# Designing a nanobody against a DUF1871 protein

A tyrosine sat at the heart of the target site, next to a phenylalanine on a helical surface bordered by charged side chains. The target was a DUF1871 domain-containing protein from Bacteroidota, possibly just one domain of it, and the binder was a nanobody. All structures and changes in binding were computed, not measured.

Target sequence: MNEELIEKVKQILTEWNPLGDYASEVEDLNNYETEAIDILFYLNKKSSVERINKVMVEIVSDAFGLLDDFEDTLQYAEKIKKSLNE

Starting nanobody: QVQLVESGGGLVQAGGTLKLSCAASGSISSLSSMAWYRQAPGKQRELVASILKLGFTGYADSVKGRFTISKDNAENTLYLRMNSLKPEDTAVYYCKATYYEGGVRSDYWGQGTQVTVSS

Here is the predicted structure of the unmutated complex.
């Protein structure tokens, strides 16, 4: 697993901020490091933005018990796609 | 309250095929993801393949293109079809299920099934 790629995905998830104000209540969140690693396991350079978005949303919603009704998540999936090809 | 029972391991020649099964029982309506791990003698347990609730799959680089993970939701059974087996695939293979309820994540492990690949 590429450490630089993990850090980029952590930054993207932090920018997305799916937990909002509740982020401060999660012990050892570390900018969504666990979720970034988990998301990347399902992806490769050929993964579509749509696949990335669905994987990202499922992992984050399952990890934190959230409803998967997030808005405008495709922009973050696009950033992950770009990071996979750098 | 999830029980996992693996089966399908055995001895096979290099280049051969095996299909592992993992039957899940108990309170399984809340399962989030399921995975196969393996542990070779003297090595750490490693993730081999995983499948999300929505069916997206992931594979370790060492098995990509050779192994296929799948799940039968009607039978609550996880499978790992292993093709083109190599001696380095020799390990105990473990089924893992992630149980999720009310914001609390729990992992459950099977007892493992031995896969031995002879040259």
């Amino acid at each position: 697993m590429n450490e630089e790629l993990i850090e980029k995905v952590k930054q993207i998830l932090t920018e997305w901020n799916p937990l909002g104000d509740y982020a401060s209540e999660v012990e050892d969140l570390n900018n969504y490091e666990t979720e970034a690693i988990d998301i990347l396991f399902y992806l490769n350079k050929k993964s579509s933005v749509e696949r990335i978005n669905k994987v990202m949303v499922e992992i984050v919603s399952d990890a934190f018990g959230l409803l998967d009704d997030f808005e405008d998540t495709l922009q973050y999936a696009e950033k992950i796609k770009k990071s996979l090809n750098e | 309250q999830v029980q996992l029972v693996e089966s399908g391991g055995g001895l096979v020649q290099a280049g051969g095929t095996l299909k592992l099964s993992c039957a899940a029982s108990g309170s399984i309506s809340s399962l989030s993801s399921m995975a196969w791990y393996r542990q070779a003698p003297g090595k750490q347990r490693e993730l081999v393949a995983s499948i999300l609730k929505l069916g997206f799959t992931g594979y370790a680089d060492s098995v990509k293109g050779r192994f296929t993970i799948s799940k039968d939701n009607a039978e609550n059974t996880l499978y790992l079809r292993m093709n083109s087996l190599k001696p380095e695939d020799t390990a105990v293979y473990y089924c893992k299920a992630t149980y999720y309820e009310g914001g609390v994540r729990s992992d459950y492990w099977g007892q493992g099934t031995q896969v031995t690949v002879s040259s």

Residues are numbered sequentially along each chain, not by an antibody convention.

In the starting model, the binder's CDR2 loop made most of the contacts. Its Ser50 hydrogen-bonded to the central tyrosine, target Tyr42, and its Leu52 lay against target Tyr42, Val55, Glu58 and Ile59. The backbone of binder Lys53 and Leu54 hydrogen-bonded to target Glu58. From the other loops, Ser32 and Tyr100 met target Asp62. Each design was made from the best so far, called the baseline.

## Phe56 to Leu and Gly58 to Arg

Mutating Phe56 to Leu and Gly58 to Arg yielded a binder predicted to grip the target far less firmly than the baseline. Phe56 in CDR2 had rested on target Arg51, Lys54 and Val55, while Gly58 grazed target Phe41 and Tyr42. The variant had no reliable pose. Lost aromatic surface or added bulk could have been responsible, and both mutations were dropped.

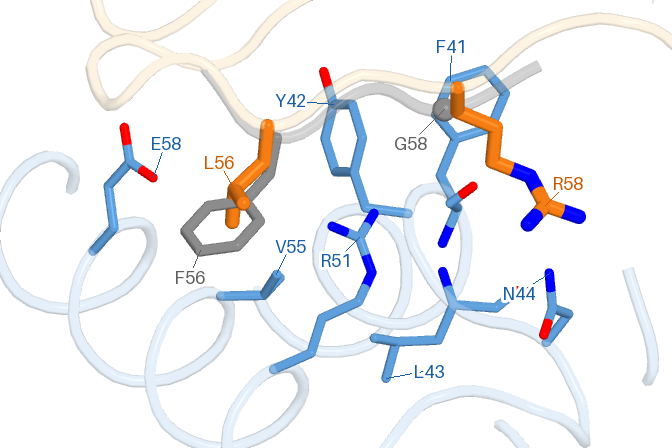
Phe56 to Leu and Gly58 to Arg near target Phe41, Tyr42, Arg51 and Val55, with old side chains gray, new ones orange and target residues blue. Only one of the repeated predictions is pictured each time, with dashes for its possible hydrogen bonds; the discussion ignores those that don't recur across predictions.

## Glu101 to Val, Gly103 to Leu and Ser106 to Asp

With Glu101 to Val, Gly103 to Leu and Ser106 to Asp in place, predicted binding was stronger than for the baseline. None of these CDR3 positions had touched the target consistently. Leu103 now reached target Val26 and Phe64, although binder Leu52 lost contact with target Val55. The added hydrophobic packing plausibly helped, but this design could not separate the mutations. All three entered the baseline.

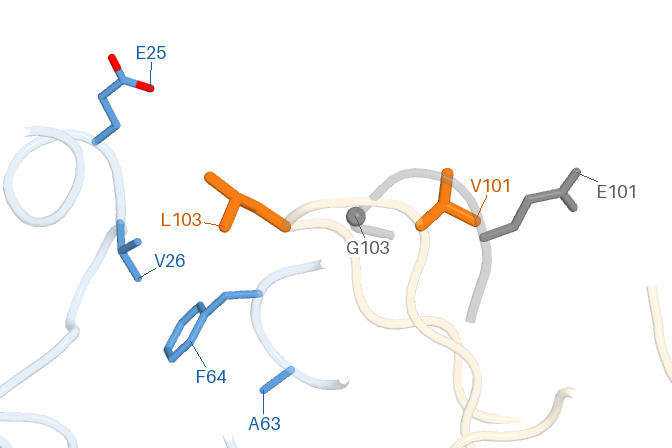
Gly103 to Leu and Glu101 to Val, with target Glu25, Val26, Ala63 and Phe64.

## Gly102 to Ala

When Gly102 to Ala was introduced, computed binding was essentially unchanged. This CDR3 glycine had only brushed target Ala63, Phe64 and Gly65, and alanine made no lasting contact. With little apparently at stake here, the baseline kept glycine.

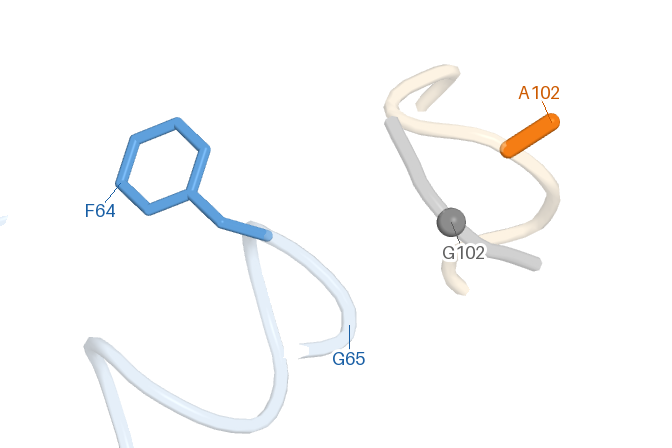
Gly102 to Ala beside target Phe64 and Gly65.

## Thr57 to Arg

For predicted binding, Thr57 to Arg was harmful. Both residues made the same backbone hydrogen bond from CDR2 to target Arg51, so the contacts did not explain the loss. A second positive charge near that arginine may have been unfavorable. Threonine stayed.

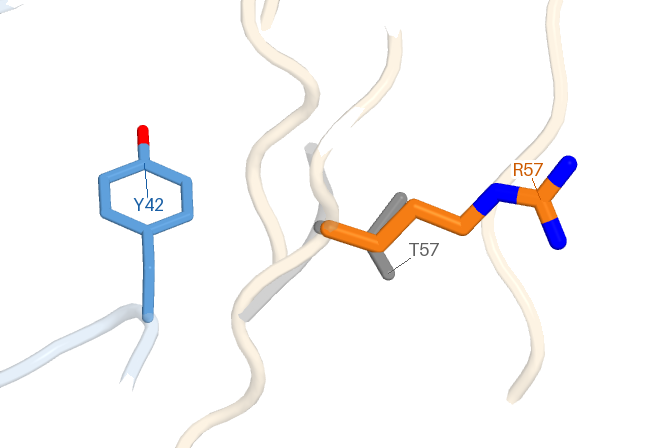
Thr57 to Arg, shown with target Tyr42.

## Gly58 to Arg

Under Gly58 to Arg alone, the expected affinity moved sharply downward. The glancing contact with target Phe41 and Tyr42 gave way to a complex that could not be modelled confidently. Arginine was thus sufficient for a large loss without any change to binder Phe56, probably because it had no room. It was discarded.

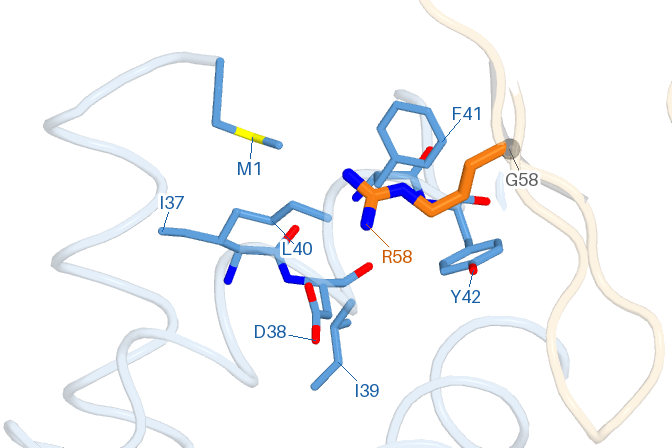
Gly58 to Arg, laid onto the earlier design's pose, with target residues including Asp38, Phe41 and Tyr42.

## Gly58 to Val

The Gly58 to Val variant was predicted to perform far worse than the baseline, and it too lacked a credible pose. Valine is uncharged and much smaller than arginine, so charge alone could not explain both results. Target Phe41 and Tyr42 may have come too close to admit a side chain, or the binder needed glycine's backbone freedom. Glycine remained.

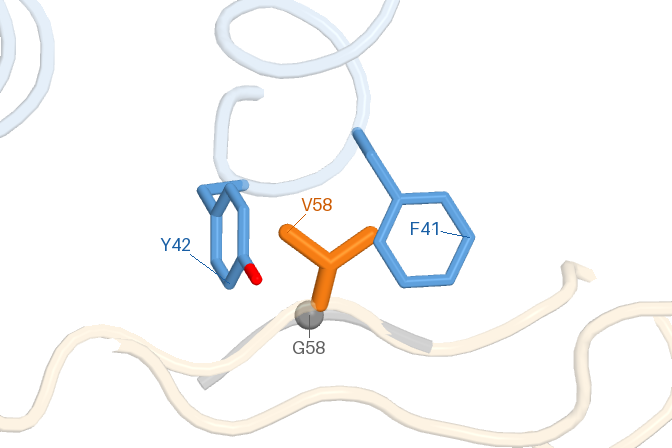
Gly58 to Val, laid onto the earlier design's pose, against target Phe41 and Tyr42.

## Ser33 to Asp, Ser50 to Arg and Thr57 to Ser

Combining Ser33 to Asp, Ser50 to Arg and Thr57 to Ser gave a much weaker predicted grip. Ser33 in CDR1 had skimmed target Tyr42, Ser50 had nestled against target Phe41 and Tyr42, and Thr57 had bonded to target Arg51. No dependable pose emerged. Crowding by Arg50 was a likely but untested cause, and none was kept.

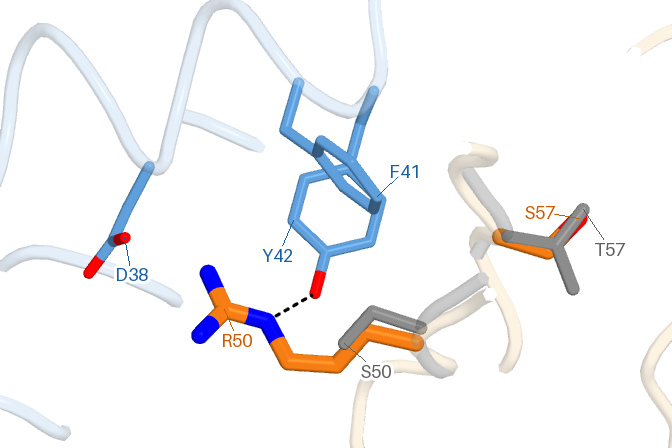
Ser50 to Arg and Thr57 to Ser, with target Asp38, Phe41 and Tyr42.

## Gly58 to Gln and Tyr100 to Ser

With Gly58 to Gln and Tyr100 to Ser, modelled binding was far weaker, and the pose was uncertain. Glutamine again added bulk beside target Phe41 and Tyr42, while serine removed the CDR3 ring that had covered target Asp62 and Ala63. Position 58 could have accounted for the whole loss, so little was learned about Ser100. The baseline stood.

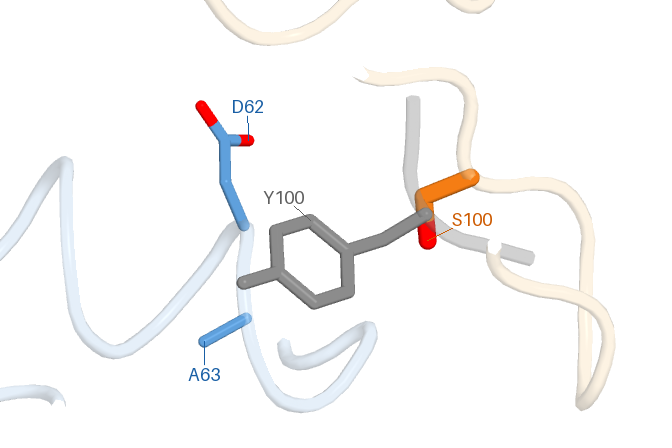
Tyr100 to Ser, laid onto the earlier design's pose, near target Asp62 and Ala63.

## Tyr59 to Met and Tyr100 to Arg

Introducing Tyr59 to Met and Tyr100 to Arg left predicted binding about the same. Met59 in CDR2 grazed target Phe41, as tyrosine had. Arg100 gave up target Ala63 but formed a salt bridge with target Asp62, while binder Lys53 lost its own bridge to that residue. Binder Leu52 regained target Val55, and Leu103 left target Phe64. Gains and losses seemed to cancel, and neither mutation was adopted.

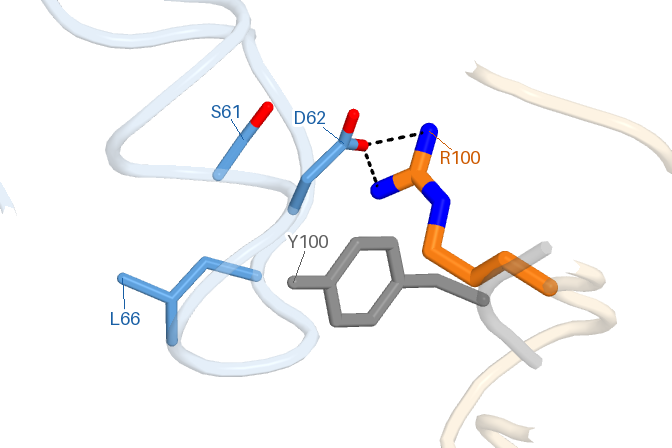
Tyr100 to Arg, with the old binder laid onto the new pose, near target Ser61, Asp62 and Leu66.

## Leu54 to Pro, Gly102 to Arg and Arg105 to Lys

Together, Leu54 to Pro, Gly102 to Arg and Arg105 to Lys were very harmful to computed binding. Pro54 still touched target Glu58, but the backbone hydrogen bonds from binder positions 53 and 54 vanished, as did Leu52's contact with Glu58. Proline has no amide hydrogen to donate, which made it the leading suspect. In CDR3, Arg102 made only marginal contacts around target Phe64, and Lys105 lost a faint one with target Thr34. All were dropped.

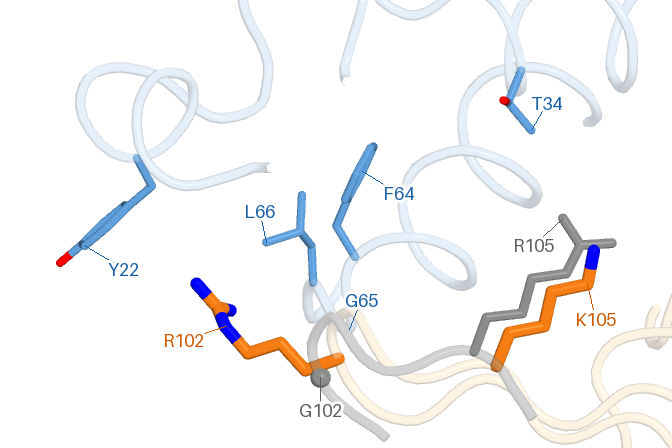
Gly102 to Arg and Arg105 to Lys, with target Tyr22, Thr34, Phe64, Gly65 and Leu66.

## Val101 to Glu

Under Val101 to Glu, a reversion, predicted affinity moved downward. Neither residue made steady target contact, but binder Lys53 lost its salt bridge to target Asp62, while Leu52 regained target Val55. Valine's advantage therefore seemed indirect, perhaps through loop shape or less repulsion from this acidic target. Valine was retained.

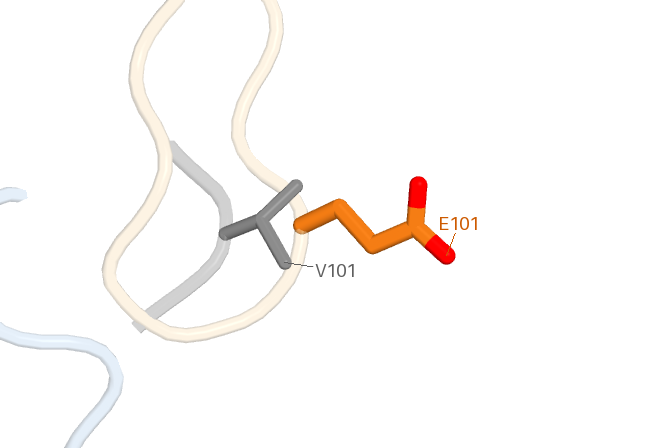
Val101 to Glu, with no target residue close enough to be drawn.

## Leu54 to Ser

The Leu54 to Ser variant performed better than the baseline in the prediction. Serine preserved the backbone hydrogen bond to target Glu58 and replaced leucine's packing with a further hydrogen bond. A hydroxyl probably suited the carboxylate better than a hydrocarbon did. Ser54 joined the baseline.

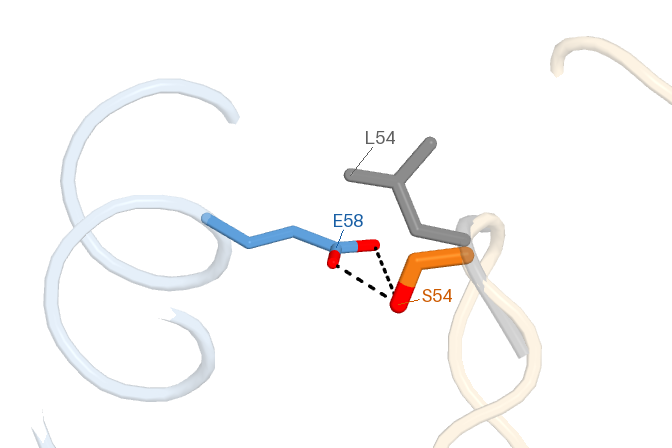
Leu54 to Ser beside target Glu58.

## Tyr99 to Thr

Mutating Tyr99 to Thr yielded a binder expected to hold the target just as firmly. Neither side chain at this CDR3 position engaged the target steadily. Binder Ser32 gained a hydrogen bond to target Asp62 without evident benefit, and tyrosine stayed.

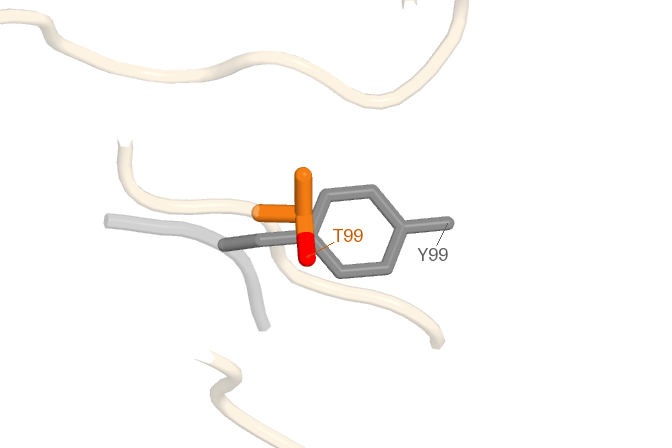
Tyr99 to Thr, with no target residue near enough to be shown.

## Leu31 to Met and Tyr100 to Phe

With Leu31 to Met and Tyr100 to Phe in place, predicted binding was stronger. Position 31 in CDR1 had no steady target contact before or after, and Phe100 covered target Asp62 and Ala63 just as tyrosine had. The contacts explained nothing of the gain, and neither mutation could be credited alone. Both were carried forward.

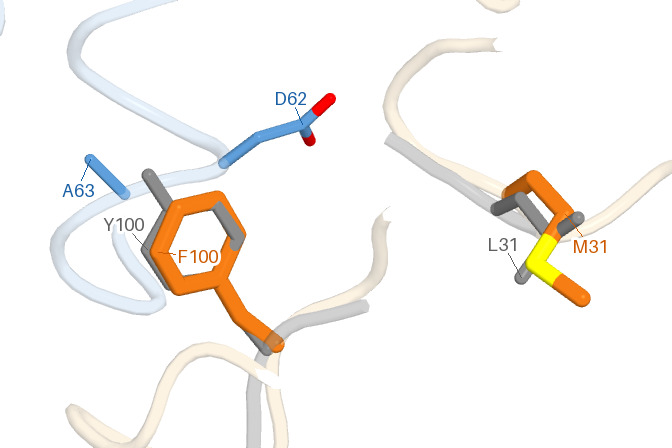
Tyr100 to Phe and Leu31 to Met, with target Asp62 and Ala63.

## Leu52 to Phe

When Leu52 to Phe was introduced, modelled binding was greatly weakened. Leucine had fitted among target Tyr42, Val55, Glu58 and Ile59, whereas the variant found no convincing pose. Since both side chains are hydrophobic, the larger, rigid ring probably did not fit. Leucine remained.

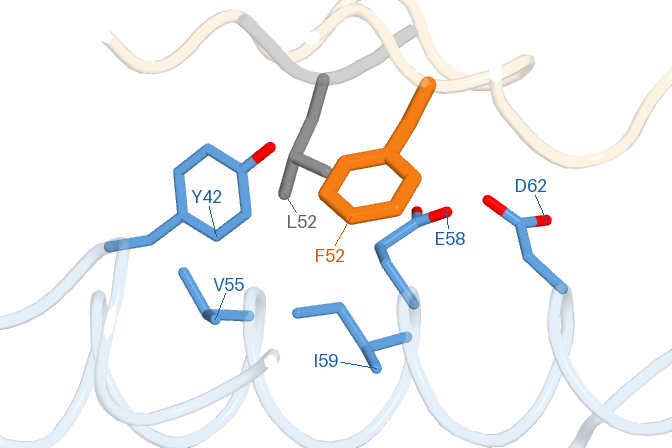
Leu52 to Phe among target Tyr42, Val55, Glu58, Ile59 and Asp62.

## Ser32 to Ile, Ser54 to Ile and Phe100 to Asn

Ser32 to Ile, Ser54 to Ile and Phe100 to Asn together did great harm to predicted binding. Ile32 still met target Asp62. Ile54 lay against target Lys54 and Glu58 without serine's hydrogen bonds, and Asn100 lost hold of target Asp62 and Ala63. Binder Leu52 also left Glu58, and Lys53 lost its bonds to Glu58 and Asp62. The damage was too widespread to assign, and the baseline was unchanged.

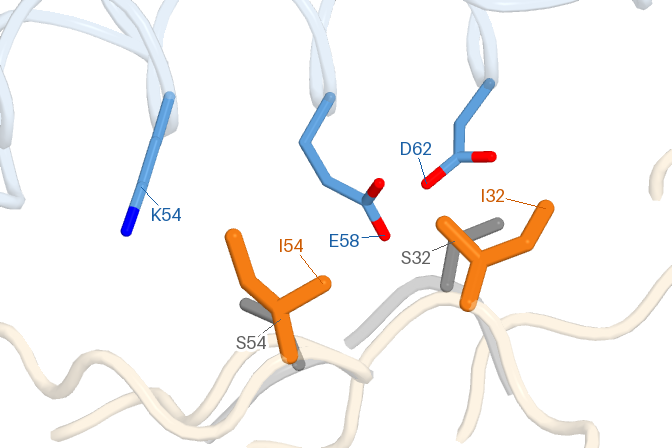
Ser54 to Ile and Ser32 to Ile, with target Lys54, Glu58 and Asp62.

## Ser32 to Asn, Ser54 to Leu and Phe100 to Tyr

Under Ser32 to Asn, Ser54 to Leu and Phe100 to Tyr, computed affinity fell steeply. Asn32 added a hydrogen bond to target Asp62, but binder Lys53 lost its salt bridge there, and Leu52 lost target Val55. Leu54 gave up serine's extra bond to target Glu58, while Tyr100 kept the ring's contacts. The two reversions probably undid earlier gains, leaving asparagine's own effect unknown. None was kept.

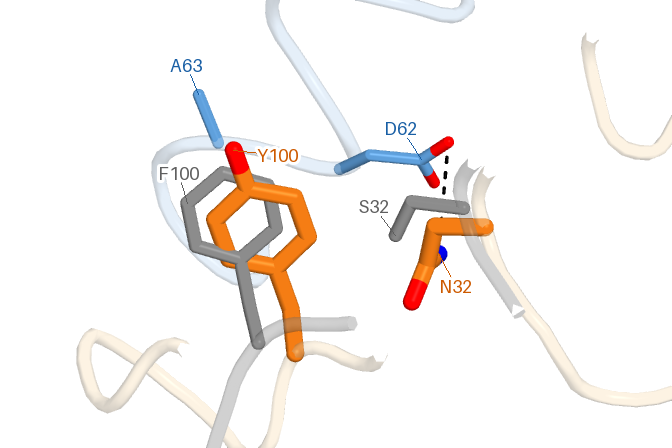
Phe100 to Tyr and Ser32 to Asn near target Asp62 and Ala63.

## The resulting nanobody

The best design carried Leu31 to Met, Leu54 to Ser, Tyr100 to Phe, Glu101 to Val, Gly103 to Leu and Ser106 to Asp. It was predicted to bind far better than the start, with a confidently modelled interface.

Final sequence: QVQLVESGGGLVQAGGTLKLSCAASGSISSMSSMAWYRQAPGKQRELVASILKSGFTGYADSVKGRFTISKDNAENTLYLRMNSLKPEDTAVYYCKATYFVGLVRDDYWGQGTQVTVSS

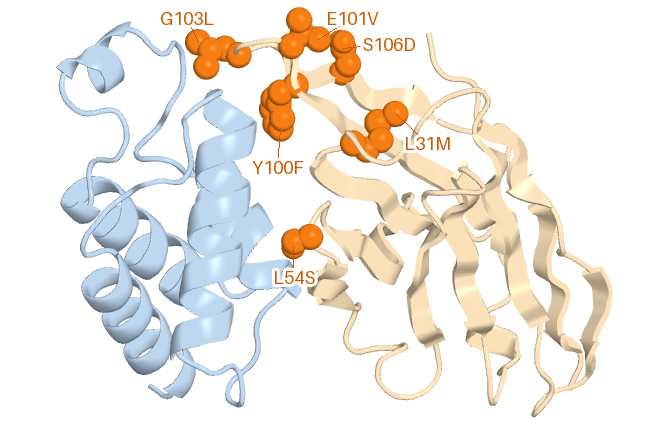
The whole final complex, with the target pale blue, the binder pale orange and side chains that differ from the start as orange spheres.

## What this target wanted

The predictions favored a closely fitted CDR2, with small Ser50 and Gly58 facing target Phe41 and Tyr42 and leucine at binder position 52. Target Glu58 was best served by backbone hydrogen bonds from binder positions 53 and 54, plus a hydroxyl at 54. Binder Phe56 and Thr57 held the region around target Arg51, and framework Leu47 lay on target Phe41.

The favored design also paired binder Lys53 and Ser32 with target Asp62, covered Asp62 and Ala63 with Phe100, and set Leu103 against target Phe64, though these contacts were not tested singly. Valine was preferred to glutamate at binder position 101.

The predictions argued against added bulk at binder positions 52 and 58 and against arginine at 57. Less certainly, they disfavored arginine at 50, proline or isoleucine at 54, and small polar side chains at 100.